The target is adenylate kinase isoenzyme 6 homolog.

Target sequence: MVRKRPNILVTGTPGTGKTTTSSALAEATQLRHINVGDLVKAKNLHDGWDDELDCYIINEDLVCDELEDTMEEGGNIVDYHGCDFFPERWFDLVVVLQTDNTVLYDRLTRRGYSESKLSNNIECEIFQTLLEEAKESYLQDIVLPLKSDSIQDISTNLSTLTEWIRRWQPST

Starting nanobody, numbered sequentially along the chain: EVQLQASGGGLVQAGGSLRLSCAASRSTYSALSMGWYRQAPGKQRELVASIMLADVTNYPDSVKGRFAISRDNAENTVYLQMNSLKPEDTAVYYCNTVLPGRRRFWGQGTQVTVSS

The predicted pose of the binder on its target:
């Protein structure tokens, strides 16, 4: 059975604007915004806390179990800074947000990231780690890198994605 | 359904150029992506270029800087400009499109042969 509305993953290094883009896209399209970080915390889908990285150690199997029925329904925008443990069949489009290193540094500094966490995330963005992981986990023709340096970029991205969702037609 | 017609292949000397075209039988305006793949004898089909929403392009390292993909939405056509061709670029080249609903369509191949 083909889902009637698309599922979209919005991923990228922390600070690239995933939640801002996902929330605005959900509002514009009436798709459901799923913030995986919030879900993990709310439903204890984790194996504890990582003091060095200041984040939960996500339990990937529990996350996938929690979301399976929702993803079968379709019409979801999944927002997370990872990509490689989700079933490939869940997504019609994988968006990888990219942010200039200087812009990202300033954003993460304002978030109060420790020097270790900041360095790790800037390195990840410099080497495009998420994009490479996405290309290894999904067919490359559904992986879409988008620039996310400014409010103007976000607005352009929203227009692009909203138009694609509007024209989305399941196979006959 | 959409039919894709690839053309522009041929025999070319190393260092030369070719331009491939892929015409779609109907509008591909809603396509997530249009792309070119190639397959040499005894090898798996591999991506050589794609163009997606917002004209975002992707290339593997083996062709980056030498190949350029573009499209003409009014003509429902995607092009692959291949420069600085090498014998290892010899393959059958296929175009494809990804339409909403995970619908993927492939064209007939066009042979590109690069002699040393």

All structures and effects described here come from computational prediction, and none has been confirmed by experiment.

## Candidate 1: position 33

Threonine in place of Ser33, in the binder's CDR1, is predicted to compromise affinity severely. Both side chains hydrogen-bond to the backbone of the target's Asp141, and threonine also rests against that residue. The binder's Arg102 meanwhile gains a hydrogen bond to the backbone of target Glu88 and moves away from target Arg3. These contacts do not explain the loss. The starting design remains the incumbent.

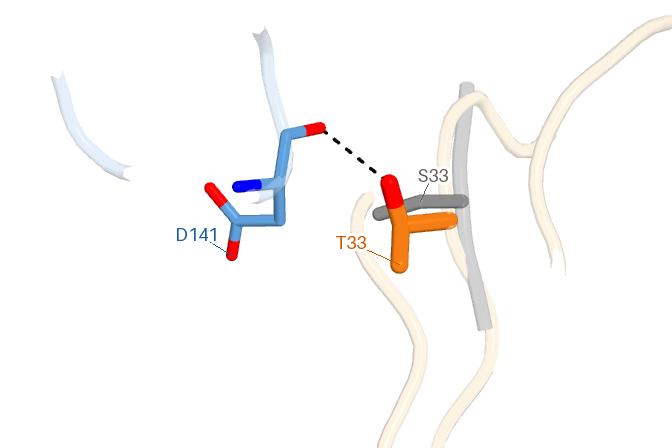
Threonine in place of Ser33 beside Asp141, with the old side chain gray, the new one orange and the target's residues blue. Here and below, any dashes link polar atoms that lie close in one sampled model; the text goes by what most predictions agree on, which may be fewer bonds.

## Candidate 2: positions 33 and 58

If threonine in place of Ser33 and lysine in place of Asn58 are tested together, they should come out far behind the incumbent. Asn58, in CDR2, only grazes the target's Lys135, and lysine could bring like charges together. However, the complex cannot be modelled reliably, and the threonine alone has already fared badly. Neither mutation is kept.

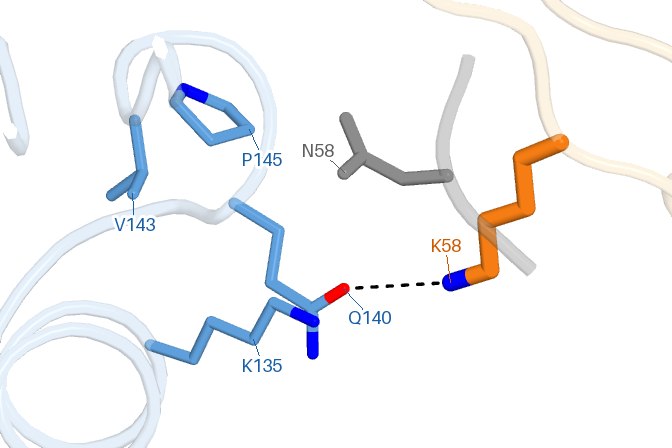
Lysine in place of Asn58, with target Lys135, Gln140, Val143 and Pro145.

## Candidate 3: position 102

With serine in place of Arg102, in CDR3, predicted binding is stronger than for the incumbent. The arginine forms a salt bridge with the target's Glu88, hydrogen-bonds to the backbone of Phe91 and lies against Asp92, but it also sits near the target's positively charged Arg3. Serine trades all this for a hydrogen bond to Asp92. A small, neutral side chain seems to suit this patch of mixed charge, even at the cost of a salt bridge. Ser102 is carried forward.

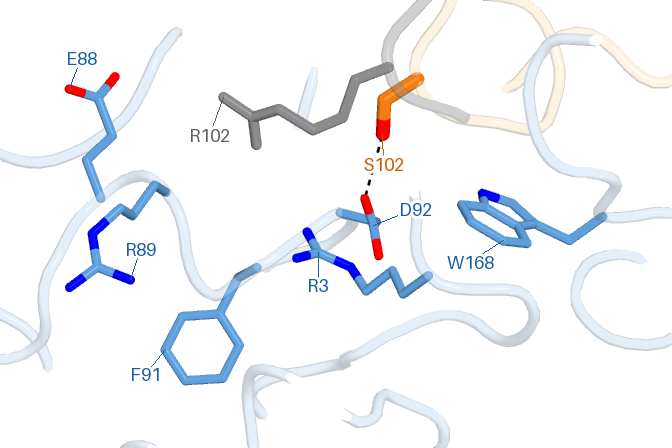
Serine in place of Arg102, with target Arg3, Glu88, Phe91 and Asp92.

## Candidate 4: position 101

In this model, proline in place of Gly101 appears to leave the binder worse at binding the target. The glycine, in CDR3, shares a main-chain hydrogen bond with the target's Gln169. Proline loses it and leans on target Trp168 and Pro170 instead. Having no amide hydrogen and little freedom to twist, proline probably disturbs the pairing of the two backbones. Gly101 stays.

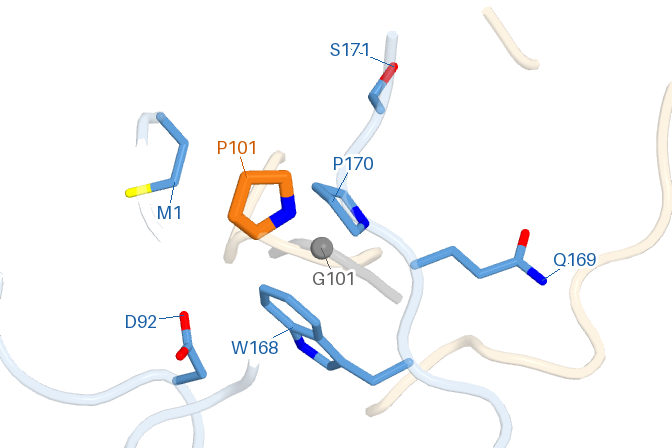
Proline in place of Gly101, with target Trp168, Gln169 and Pro170.

## Candidate 5: positions 56 and 102

Isoleucine in place of Val56, combined with arginine in place of Ser102, sharply lowers predicted affinity. In the incumbent, Val56 of CDR2 touches the target's Leu144 and Pro145, while Ser102 bonds to its Asp92. The candidate yields no trustworthy arrangement of the two proteins. Restoring arginine undoes an earlier gain, but the isoleucine's share of the loss is unknown. Both are discarded.

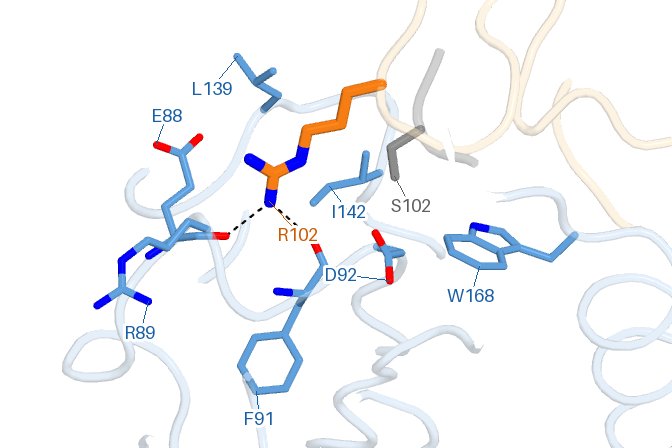
Arginine in place of Ser102, with target Glu88, Phe91, Asp92 and Trp168.

## Candidate 6: position 33

If threonine in place of Ser33 is tested on the binder carrying Ser102, it should come out ahead of the incumbent. As before, it keeps the hydrogen bond to the backbone of the target's Asp141 and adds close contact with that residue, plausibly through its extra methyl group. The same local contacts accompanied a large loss alongside the binder's Arg102, so they cannot explain the reversal, and the effect seems to depend on the rest of the binder. Thr33 is adopted.

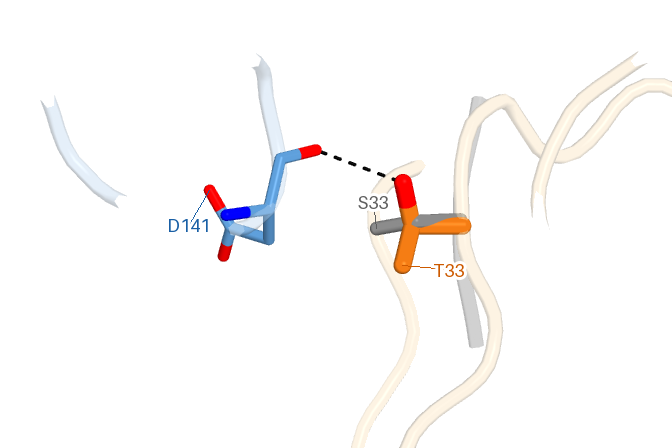
Threonine in place of Ser33, with target Asp141.

## Candidate 7: position 52

With tryptophan in place of Met52, in CDR2, binding is expected to be stronger than for the incumbent. Methionine touches the target's Ile142, Val143 and Leu144. Tryptophan keeps these and also reaches Leu93, Asp141 and Trp164, and the gain probably comes from its broad indole ring covering more of this largely hydrophobic surface.

CDR1 adjusts as well. The binder's Leu32 shifts from target Leu93 to Arg167 and Trp168, its Tyr29 exchanges packing against Arg167 for a backbone hydrogen bond, and its Ser30 lets go of Arg167. Trp52 joins the incumbent.

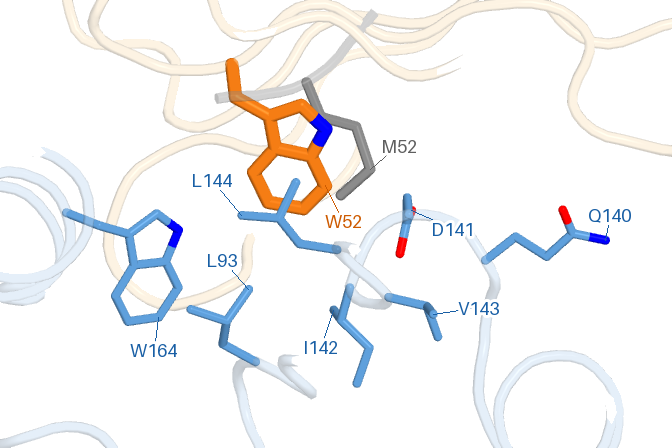
Tryptophan in place of Met52, with target Leu93, Asp141, Ile142, Val143, Leu144 and Trp164.

## Candidate 8: position 102

In this model, arginine in place of Ser102 appears to leave the binder far worse at binding the target. Serine here hydrogen-bonds to the target's Asp92 and Trp168. Arginine makes a salt bridge with Asp92 but again approaches Arg3. Elsewhere, the binder's Tyr37 and Trp52 lose contact with target Asp141, and its Leu32 with target Trp168. Repulsion and bulk may together outweigh the salt bridge. Ser102 is retained.

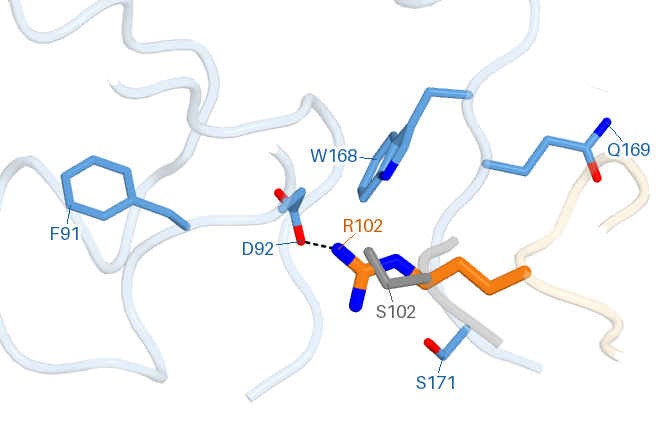
Arginine in place of Ser102, with target Phe91, Asp92, Trp168 and Ser171.

## Candidate 9: positions 52 and 98

Valine in place of Trp52, together with tyrosine in place of Val98, is predicted to compromise affinity heavily. Of the target surface covered by tryptophan, valine reaches only Leu144. In CDR3, the tyrosine meets target Ile142, whereas Val98 meets Asp141. The binder's Tyr37 gains contacts with Asp141, but its Gly101 and Ser102 lose their hydrogen bonds to target Trp168. Uncovering the hydrophobic patch is a likely cause, although the mutations are not separated. Neither is kept.

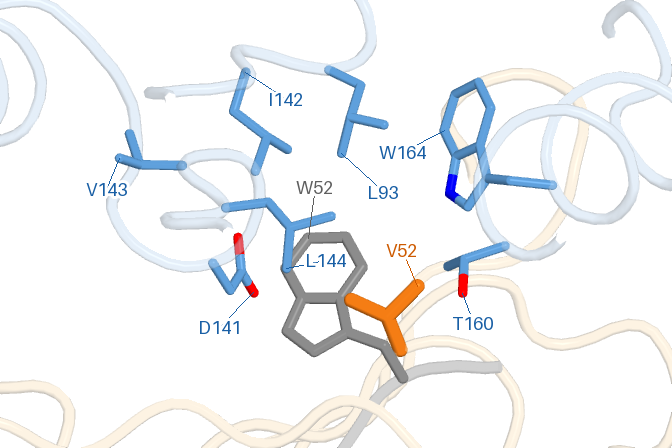
Valine in place of Trp52, with target Leu93, Ile142, Leu144 and Trp164.

## Candidate 10: position 101

If proline in place of Gly101 is tested on the current binder, it should fall far behind the incumbent. The glycine's backbone now pairs with that of the target's Trp168, and with proline no dependable binding mode emerges. This agrees with the earlier inference that the loop needs a flexible backbone free to hydrogen-bond. The incumbent is unchanged.

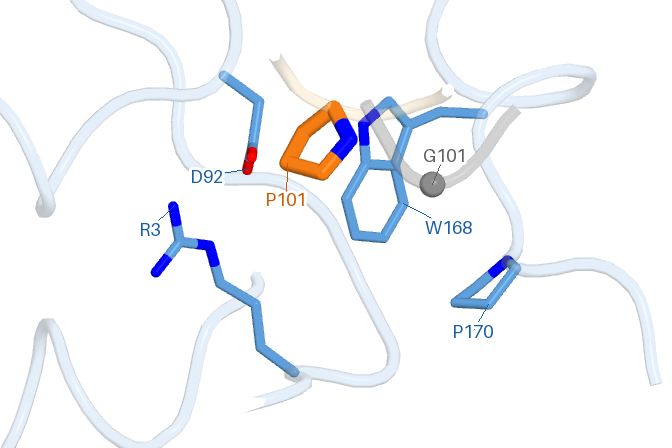
Proline in place of Gly101, laid onto the earlier design's pose, with target Asp92, Trp168 and Pro170.

## Candidate 11: position 52

With tyrosine in place of Trp52, predicted binding is much weaker than for the incumbent. The model cannot place this binder with confidence, so its new contacts are unknown. Tyrosine's smaller ring and polar hydroxyl may be a poor match for the target surface spanning Leu93, Leu144 and Trp164. Being aromatic is apparently not enough, and Trp52 stays.

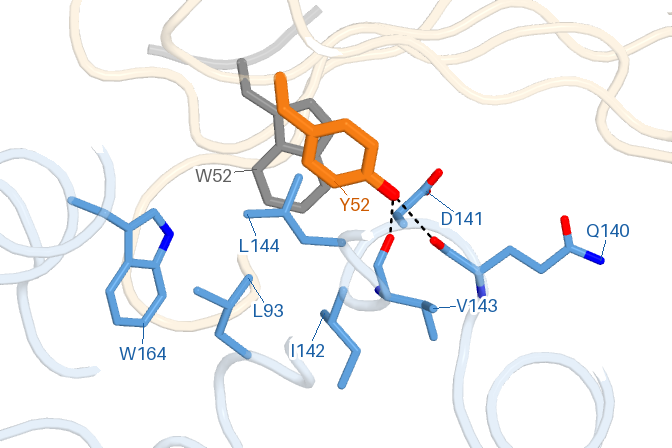
Tyrosine in place of Trp52, with target Leu93, Ile142, Leu144 and Trp164.

## Candidate 12: positions 53 and 58

In this model, isoleucine in place of both Leu53 and Asn58 appears to leave the binder better at binding the target. Ile53 lies against the same helical residues of the target as the leucine: Glu163, Trp164 and Arg167. Ile58 keeps the asparagine's contact with target Pro145 and adds Leu144, both natural partners for a nonpolar side chain.

The binder's Ala31 also gains a backbone hydrogen bond to target Arg167, while a few other contacts lapse, including that of binder Leu32 with target Trp168. Broader hydrophobic coverage is a plausible explanation, but neither mutation can be credited alone. Both are carried forward.

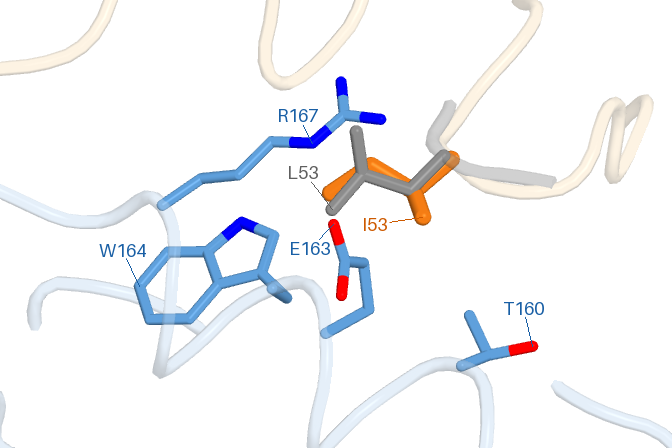
Isoleucine in place of Leu53, with target Thr160, Glu163, Trp164 and Arg167.

## Candidate 13: position 52

Serine in place of Trp52 greatly reduces computed affinity. The complex becomes too uncertain to interpret, but so small and polar a side chain presumably cannot cover the target's Leu93, Ile142, Leu144 and Trp164 as the indole does. The incumbent stands.

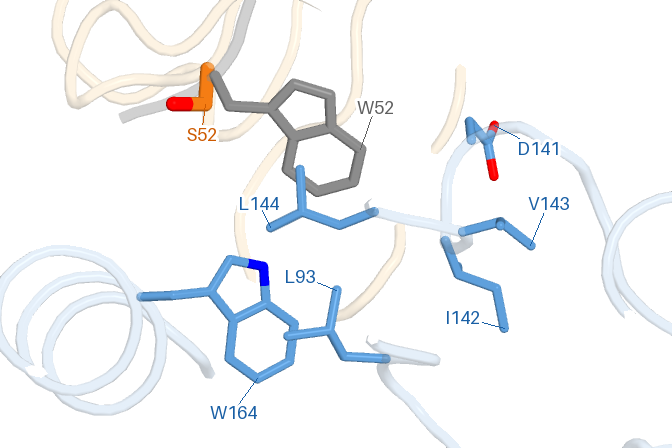
Serine in place of Trp52, laid onto the earlier design's pose, with target Leu93, Ile142, Leu144 and Trp164.

## Candidate 14: position 53

If lysine in place of Ile53 is tested, it should finish well behind the incumbent, by a large margin. No reliable complex is obtained. Although the target's Glu163 could offer a salt bridge, lysine would also bring positive charge near Arg167 and replace a branched hydrocarbon beside Trp164. The site seems to prefer nonpolar packing, and Ile53 is retained.

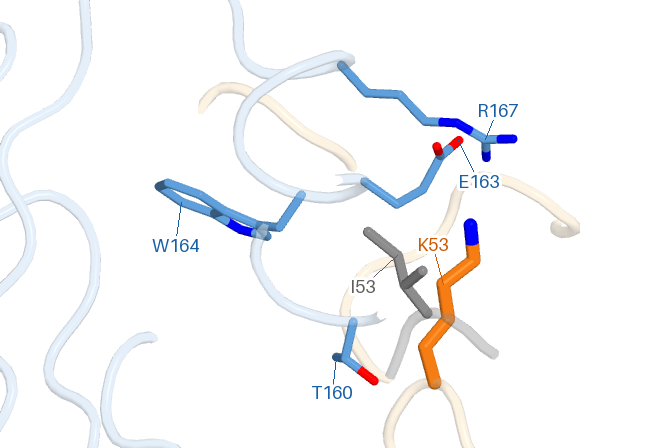
Lysine in place of Ile53, with target Glu163, Trp164 and Arg167.

## Candidate 15: position 32

With valine in place of Leu32, in CDR1, modelled binding is far weaker than for the incumbent. Leucine sits against the target's Trp164 and Arg167, whereas the shorter valine only brushes Trp164. The binder also loses the hydrogen bond from Ala31 to target Arg167 and the contacts of Thr33 with Asp141 and Trp52 with Trp164. Leucine's reach probably helps seat its neighbours, and it stays.

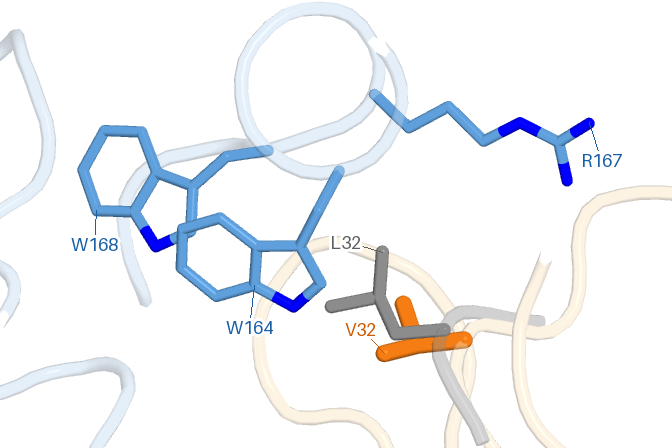
Valine in place of Leu32, with target Trp164, Arg167 and Trp168.

## What the target wants

The best design is candidate 12, which carries Thr33, Trp52, Ile53, Ile58 and Ser102. Its interface is modelled with confidence, and its predicted binding is far stronger than that of the starting nanobody.

Final sequence: EVQLQASGGGLVQAGGSLRLSCAASRSTYSALTMGWYRQAPGKQRELVASIWIADVTIYPDSVKGRFAISRDNAENTVYLQMNSLKPEDTAVYYCNTVLPGSRRFWGQGTQVTVSS

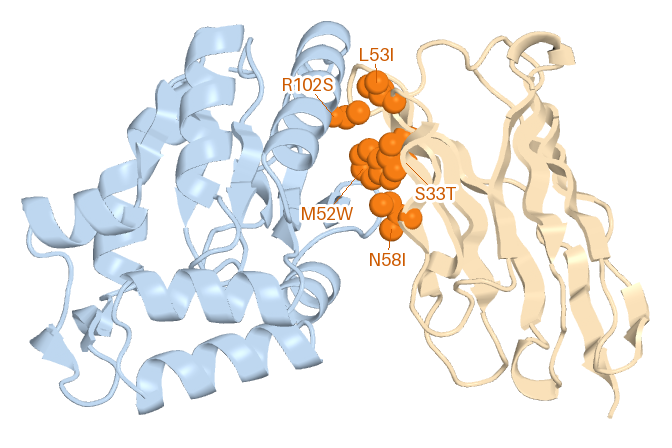
The final complex, with the target pale blue, the binder pale orange and the side chains that differ from the start as orange spheres.

The predictions favor a hydrophobic centre built around tryptophan at binder position 52, covering the target's Leu93, Asp141 through Leu144, and Trp164. Beside it, the binder's Leu32 and Ile53 meet the helix bearing Trp164 and Arg167, and its Ile58 meets the strand at Leu144 and Pro145.

Polar contacts surround this centre. The backbones of the binder's Tyr29 and Ala31 bond to target Arg167, while its Thr33, Val98 and salt-bridging Arg104 gather around target Asp141. Along the target's tail, the predictions favor glycine at binder position 101 and a small, neutral serine at 102, which in the final model bond to Gln169 and Ser171 respectively. Threonine at 33 is favored only once that serine is present.

The changes they disfavor are smaller or more polar replacements for the binder's Trp52, shortening of its Leu32, proline at 101, and positive charge at 53 or 102, even with an acidic target residue close by.